Client: The target is an SH3 domain-containing protein from Streptomyces, and the binder is a nanobody. Residues are numbered sequentially along each chain, not by an antibody scheme.
Target sequence: MRKRTAVLSAFGAAVVALSVPTSAQAATWTPTKATQHAEIRECYRASCASTGVIFPEMPVWWSHYAYNSVGNKWYYVKNDNGNTGWVYCKNLTAGC
Starting nanobody: EVQLVESGGGLVQAGGSLRLSCVASGIILSKSPNAWYRQPPGNERDWVATIRKTKTFYADSVKGRFTVSRDNAKNTLYLQMNSLEPEDTATYYCWDYSKNIWGQGTLVTVSS

Predicted starting complex, target first:
Amino acid sequence: MRKRTAVLSAFGAAVVALSVPTSAQAATWTPTKATQHAEIRECYRASCASTGVIFPEMPVWWSHYAYNSVGNKWYYVKNDNGNTGWVYCKNLTAGC
Amino acid sequence: EVQLVESGGGLVQAGGSLRLSCVASGIILSKSPNAWYRQPPGNERDWVATIRKTKTFYADSVKGRFTVSRDNAKNTLYLQMNSLEPEDTATYYCWDYSKNIWGQGTLVTVSS
């Protein structure tokens, strides 16, 4: 009877995920709160179009952050209405 | 079928007052945050005030002068605007968070 021991040596599964979240379940969402009313933006500048809003006392989560060209920190968030996008760090208790 | 209809806009002298109404059909306003926005002529739409449950939130430019409220029995959102200034001239829009639905707007003109 042949044993299939060679299968156990396939370590390619240790693909260390330096990858950006590319599938729905790859993102880790961290609870936070809005400090004030703020628009959720489609990019990390105040001039970008709104994709939604956040308010104090509503559920908000963030998954990652970025710095724009002038060095301002923005979080990628979701609200409980399915809106996602970027929010400036001062608008979240997660902070700068 | 889902509709928000604003009314109560008009021409008013500086220092005057207006009350705007927004009647909703096809949704229940109290199940979601509701807001007033305004668009000054030639400018972008700005947030004015929000009501969520019993709590209210205001833009700095209107605090102490404007009051948002809701009559749940009439399914109607209100904006009481006092001490109006020419800078308050805008089209005012009613908005529902859950449905992301806007009304058609009502024009407020404040003359000096």
How does the starting design sit?

Consultant: Its three binding loops and part of its framework cover a patch centred on the target's Phe55. In the first loop, Pro33 packs against Phe55. In the second, Thr50 also packs there, Phe57 lies on the target's Pro56, and Arg52 and Lys55 engage the target's Glu57. In the third, Trp95 and Tyr97 pack on the target's Val53 and Phe55, and Tyr97 also bonds with Asn79, Asp80 and Asn81. From the framework, Trp47 packs on the target's His37 and Tyr37 hydrogen-bonds to its Glu39. Both the structures and the binding effects here are computed estimates, still to be tested by experiment.

Client: The first edit is F57I, in the second loop, where Phe57 packs on the target's Pro56. Does this design outperform the current lead?

Consultant: No, it is predicted to underperform by a wide margin, so the starting design stays the lead. The model finds no reliable placement for Ile57. Losing the flat aromatic ring against the proline is a likely reason.

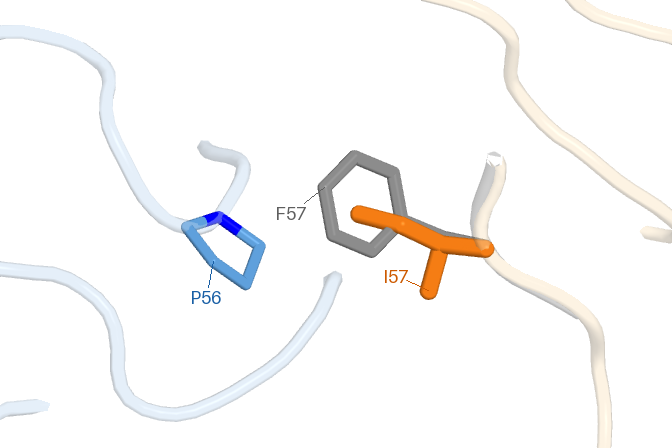
Close-up of F57I laid onto the earlier design's pose, old side chain gray, new one orange, and the target's Pro56 blue. Throughout, dashed lines are the polar contacts of just the one model drawn; the discussion ignores those that don't recur across predictions.

Client: Next is S98P, in the third loop. Ser98 only grazes the target's Asn81. Is this design predicted to be an improvement on the current lead?

Consultant: No, a step backward, and the lead is unchanged. No trustworthy pose emerges. So slight a contact cannot explain the loss; proline's rigidity may disturb the loop.

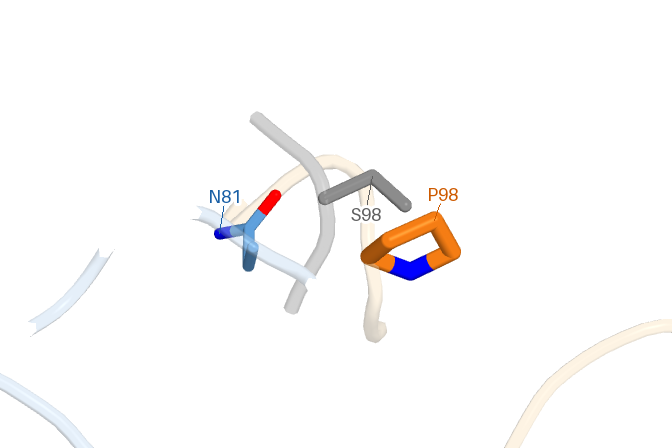
Close-up of S98P beside the target's Asn81.

Client: Now three edits together: T50P, F57Y and S98G. Thr50 packs on the target's Phe55, Phe57 on its Pro56, and Ser98 hardly meets Asn81. Is predicted binding increased, decreased or unchanged?

Consultant: Decreased, and greatly; the lead remains as it was. The modelled complex is too uncertain to read new contacts from. Proline's stiffness at position 50 may contribute, but the three edits cannot be separated here.

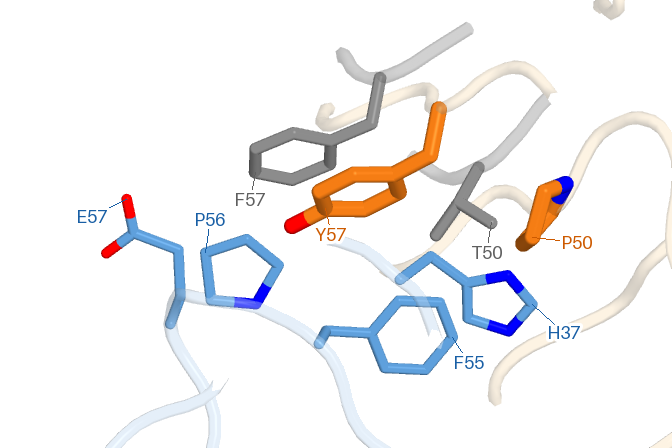
Close-up of T50P and F57Y near the target's His37, Phe55, Pro56 and Glu57.

Client: Take position 50 alone, then, with T50A. Thr50 packs on the target's Phe55. Does this design outperform the current lead?

Consultant: No, it is expected to fall far short, and the lead holds. The pose for Ala50 is unreliable. Alanine is smaller, so it probably fills less of the space beside Phe55.

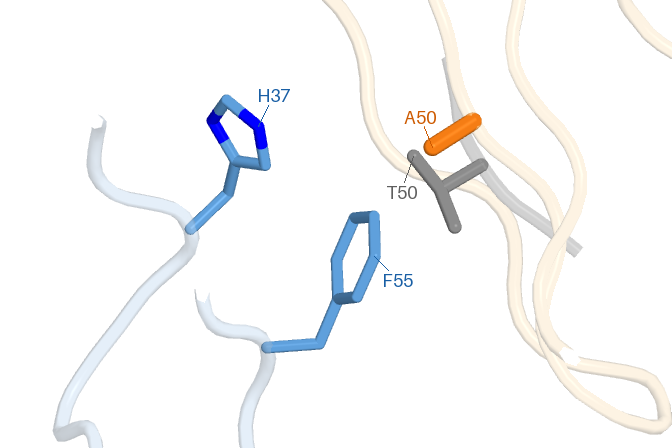
Close-up of T50A near the target's His37 and Phe55.

Client: In the first loop, P33M replaces Pro33, which packs on the target's Phe55. Is it predicted to be an improvement on the current lead?

Consultant: No, a large step backward, so Pro33 stays. The model cannot place Met33 with confidence. Methionine is greasy too, but longer and more flexible, and may fit less well where a compact, rigid residue sits.

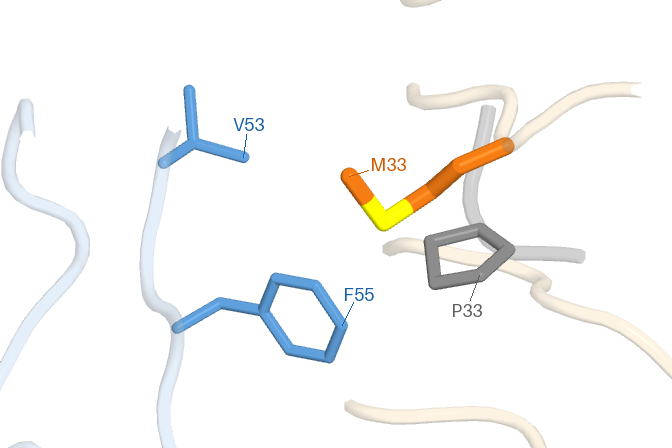
Close-up of P33M near the target's Val53 and Phe55.

Client: The next design combines R52Y, Y97D and S98N. Arg52's side chain hydrogen-bonds to the backbone of the target's Glu57. Tyr97 packs on Val53, Phe55, Met58, Asn79 and Asn81, with hydrogen bonds to Asn79, Asp80 and Asn81. Ser98 just brushes Asn81. How would you classify predicted binding?

Consultant: As decreased, and the lead does not change. There is no dependable pose. Swapping Tyr97's ring for a small acid beside the target's Asp80 is a plausible cause, though this design doesn't isolate it.

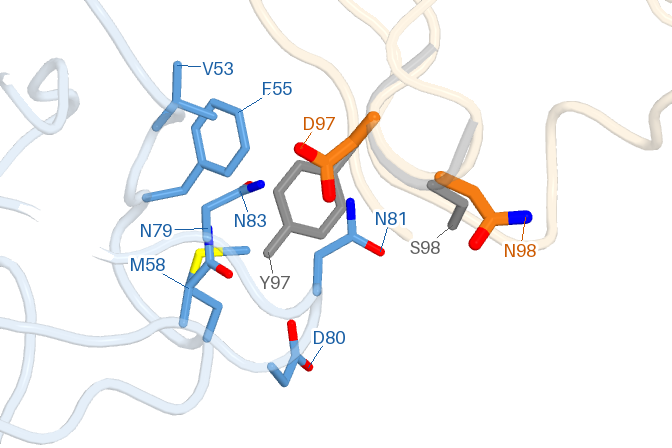
Close-up of Y97D and S98N laid onto the earlier design's pose, with the target's Val53, Phe55, Met58, Asn79, Asp80, Asn81 and Asn83.

Client: What about S98R, again replacing the serine that scarcely reaches the target's Asn81? Does it outperform the current lead?

Consultant: Yes, it is predicted to outperform, and it becomes the current lead. Arg98 forms a salt bridge with the target's Asp80. The gain probably comes from that pairing of opposite charges.

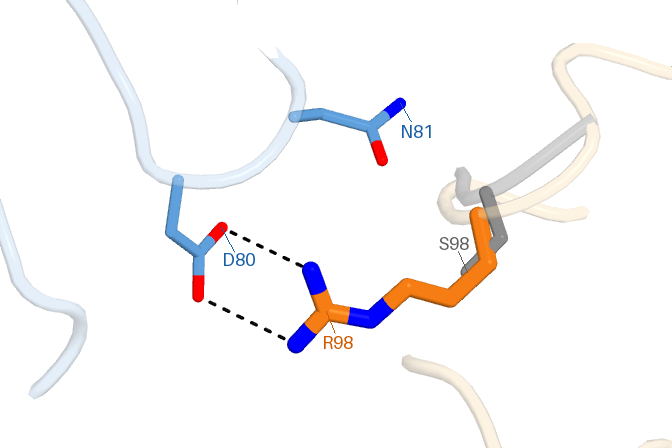
Close-up of S98R near the target's Asp80 and Asn81.

Client: From that lead, F57S, R98S and K99E come together. Phe57 packs on the target's Pro56, Arg98 pairs with Asp80, and Lys99 has no steady contact. Is an improvement predicted?

Consultant: No, a large step backward, and the lead with Arg98 stands. The new side chains have no confident placement. The design gives up both an aromatic contact and a charge pair, which may explain the drop, but the shares are unknown.

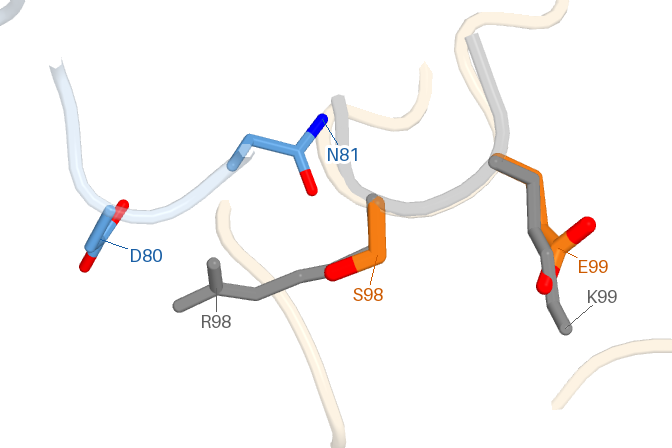
Close-up of R98S and K99E near the target's Asp80 and Asn81.

Client: Another trio: R52Q, F57S and R98N. In this lead Arg52 lightly touches the target's Glu57 and Met58, Phe57 packs on Pro56, and Arg98 pairs with Asp80. Increased, decreased or unchanged?

Consultant: Decreased by a large amount, on prediction, so the lead is kept. Once more the pose is unclear. Loss of the ring and of the positive charge at 98 would fit, without showing which matters more.

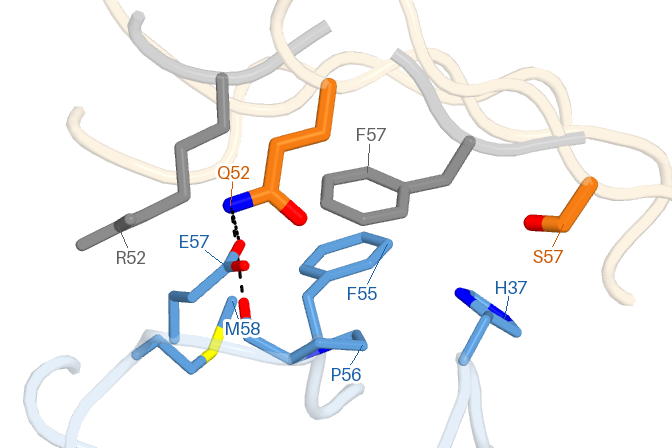
Close-up of R52Q and F57S near the target's His37, Phe55, Pro56, Glu57 and Met58.

Client: Three second-loop edits follow: T50V, R52Y and T54R. Thr50 packs on the target's Phe55, Arg52 makes only light contact with Glu57 and Met58, and Thr54 has no steady contact. Does this design outperform the current lead?

Consultant: Yes, it is predicted to, and it takes over as the lead. Val50 keeps the packing on Phe55. Tyr52 packs on Met58, and its side chain hydrogen-bonds to the backbone of Pro56, Glu57 and Met58. Arg54 still finds no steady partner. Tyr52's new contacts are the likeliest source of the gain, though the edits arrive together.

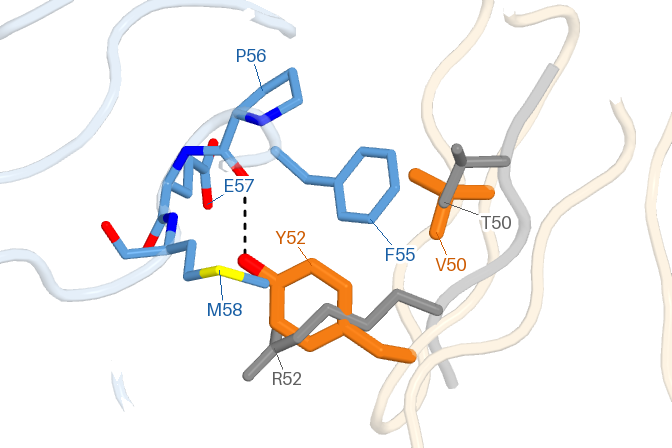
Close-up of R52Y and T50V near the target's Phe55, Pro56, Glu57 and Met58.

Client: Now R98N by itself. Arg98 has a salt bridge with the target's Asp80 and a side-chain hydrogen bond to that residue's backbone. Is this an improvement on the current lead?

Consultant: No, the prediction is a step backward, and Arg98 stays. Asn98 merely skims the target's Asn81. Asparagine is shorter and uncharged, so it cannot replace the salt bridge.

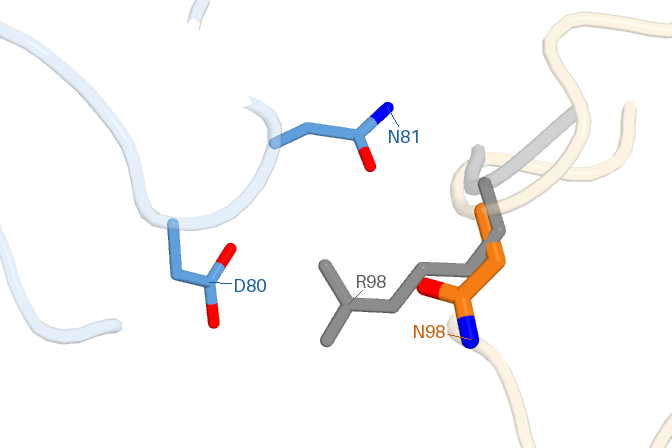
Close-up of R98N near the target's Asp80 and Asn81.

Client: K55G removes a lysine that forms a salt bridge with the target's Glu57. How is predicted binding classified?

Consultant: As increased, and this design is the new lead. Gly55 has no steady contact, but its neighbours gain: Tyr52 now packs on the target's Phe55, and Arg54 on its Glu57 and Pro59. Removing the bulky lysine may give them room, which would outweigh the lost charge pair.

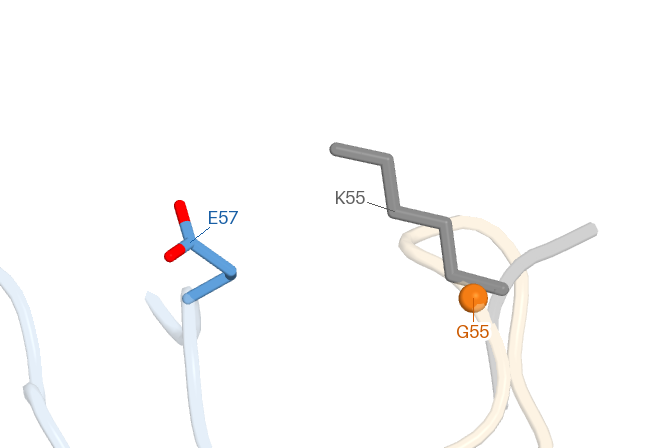
Close-up of K55G near the target's Glu57.

Client: Back in the third loop, Y97K replaces a tyrosine that packs on the target's Val53, Met58, Asp80 and Asn81 and hydrogen-bonds with Asn79, Asp80 and Asn81. Does it outperform the current lead?

Consultant: No, it is predicted to underperform badly, and the lead keeps Tyr97. Lys97 has no reliable pose. Its positive charge might suit Asp80, but it has no aromatic ring to cover the rest of the patch.

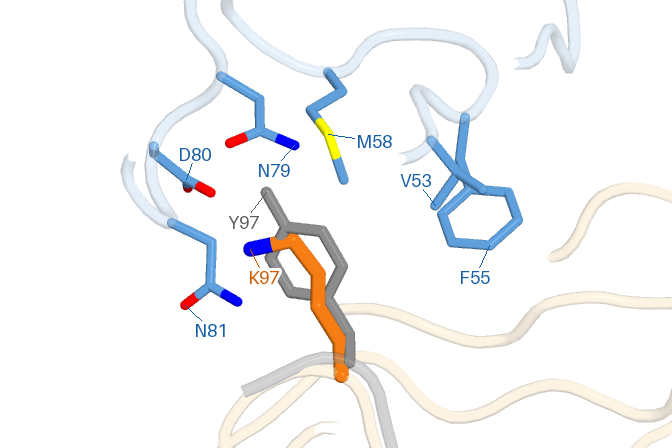
Close-up of Y97K laid onto the earlier design's pose, with the target's Val53, Phe55, Met58, Asn79, Asp80 and Asn81.

Client: Then Y52I. Tyr52 packs on the target's Phe55 and Met58 and hydrogen-bonds to the backbone of Pro56 and Met58. Is an improvement predicted?

Consultant: No, a step backward; Tyr52 remains in the lead. Ile52 packs on Glu57 and Met58, and the binder's Arg54 gains a salt bridge with Glu57. That seems not to compensate for the tyrosine's hydrogen bonds, which isoleucine's side chain cannot form.

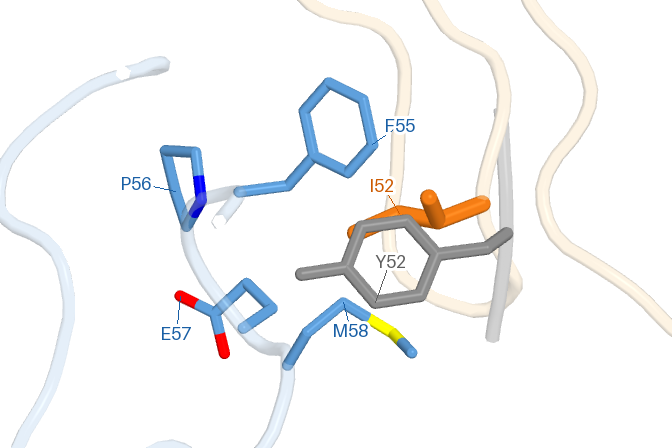
Close-up of Y52I near the target's Phe55, Pro56, Glu57 and Met58.

Client: R54T restores the original threonine where Arg54 packs on the target's Glu57 and Pro59. Increased, decreased or unchanged?

Consultant: Decreased, according to the prediction, so Arg54 is retained. Thr54 has only a faint contact with Glu57. It is probably too short to cover what the arginine covers.

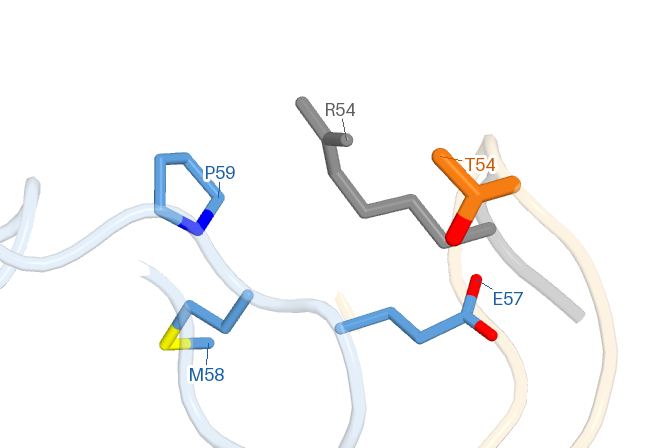
Close-up of R54T near the target's Glu57, Met58 and Pro59.

Client: Y97N puts a small polar residue in place of Tyr97, with its broad packing and its bonds to the target's Asn79, Asp80 and Asn81. Does it outperform the current lead?

Consultant: No, it is expected to do far worse, and the lead stands. Asn97 makes only weak contact with Val53, Asn81 and Asn83, and the binder's Arg54 loses its packing on Glu57. Asparagine is polar, but lacks the ring's size.

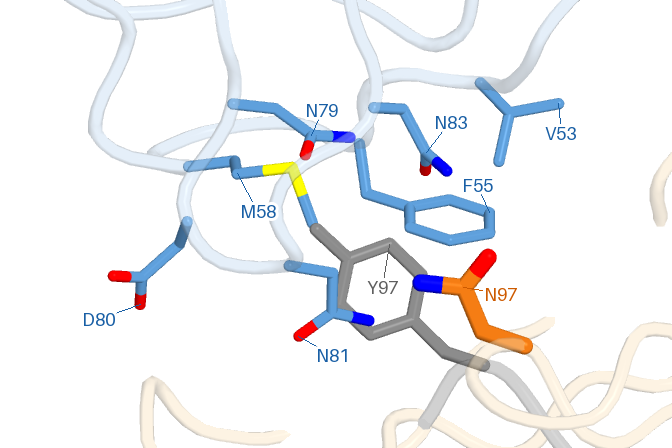
Close-up of Y97N near the target's Val53, Phe55, Met58, Asn79, Asp80, Asn81 and Asn83.

Client: And Y97D, at the same tyrosine, with the same contacts at stake?

Consultant: Not an improvement but a large predicted step backward, so the lead is unaltered. Asp97 keeps just a hydrogen bond to the target's Asn81. The ring is lost again, and a negative charge near Asp80 probably doesn't help.

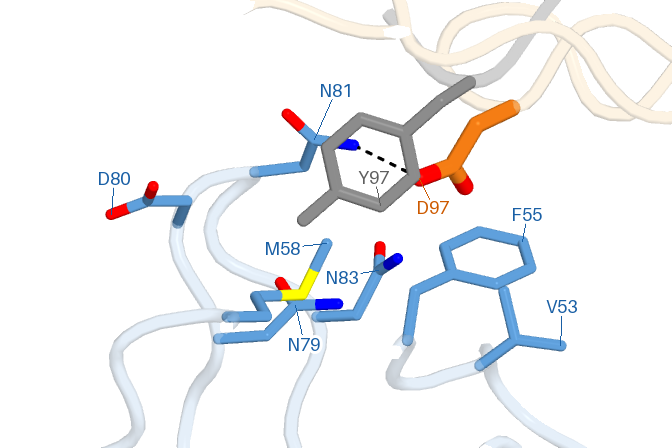
Close-up of Y97D near the target's Val53, Phe55, Met58, Asn79, Asp80, Asn81 and Asn83.

Client: V50P changes the valine that packs on the target's Phe55. How is predicted binding classified?

Consultant: As greatly decreased; Val50 stays in the lead. The model gives no settled pose. Proline is also nonpolar, so its constraint on the backbone is the likelier problem.

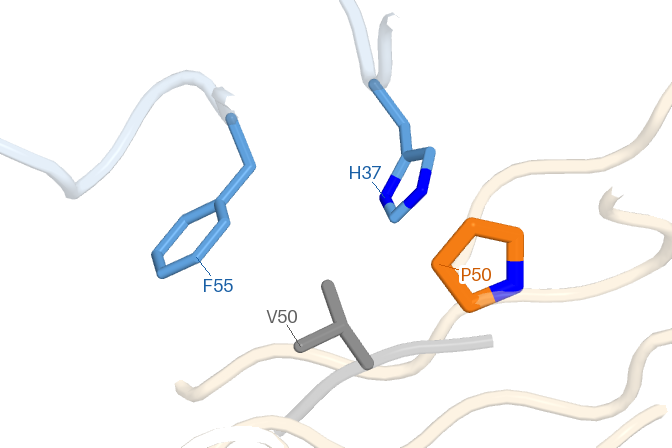
Close-up of V50P near the target's His37 and Phe55.

Client: The last edit is R98E, reversing the charge that pairs with the target's Asp80. Does it outperform the current lead?

Consultant: No, it is predicted to underperform, and Arg98 stays. Glu98 keeps a backbone hydrogen bond to Asn81, but its negative side chain would tend to repel Asp80.

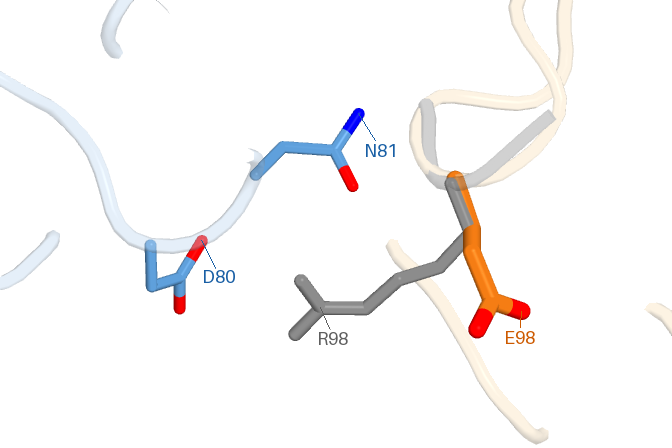
Close-up of R98E near the target's Asp80 and Asn81.

Client: Which design is best overall?

Consultant: The one carrying S98R, T50V, R52Y, T54R and K55G, predicted to bind far better than the start.
Final nanobody: EVQLVESGGGLVQAGGSLRLSCVASGIILSKSPNAWYRQPPGNERDWVAVIYKRGTFYADSVKGRFTVSRDNAKNTLYLQMNSLEPEDTATYYCWDYRKNIWGQGTLVTVSS

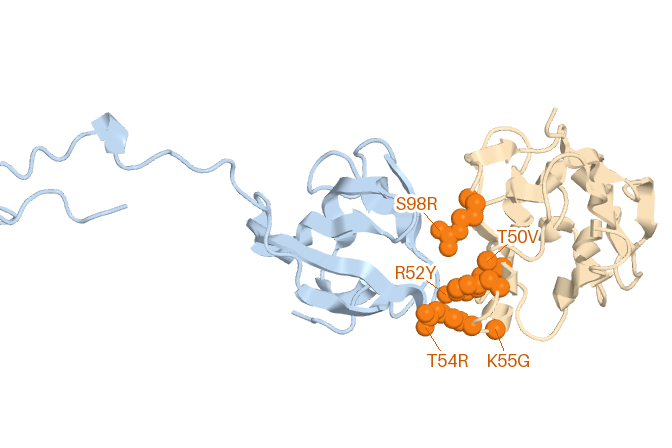
The whole final complex, target pale blue and binder pale orange, with the side chains that differ from the start as orange spheres.

Client: So what does this target want from a binder?

Consultant: The predictions favor aromatic side chains over its greasy patch: Tyr97 above all, since lysine, asparagine and aspartate all fall far short there, and Phe57, where isoleucine alone does too. Trp95 and Trp47 also pack on the patch but are never varied. At 52, tyrosine beats isoleucine; its advantage over arginine is seen only alongside other edits. Position 50 favors a compact side chain against the target's Phe55: threonine and valine serve, while alanine and proline do not. Pro33 is better kept than changed to methionine.

Around the edge, positive charge pays where it meets an acid: Arg98 at the target's Asp80, and Arg54 over Glu57 and Pro59. Yet charge isn't enough by itself, as glycine is preferred to lysine at 55. The predictions advise against proline at 50 or 98, a negative charge at 98, and small replacements for Tyr97.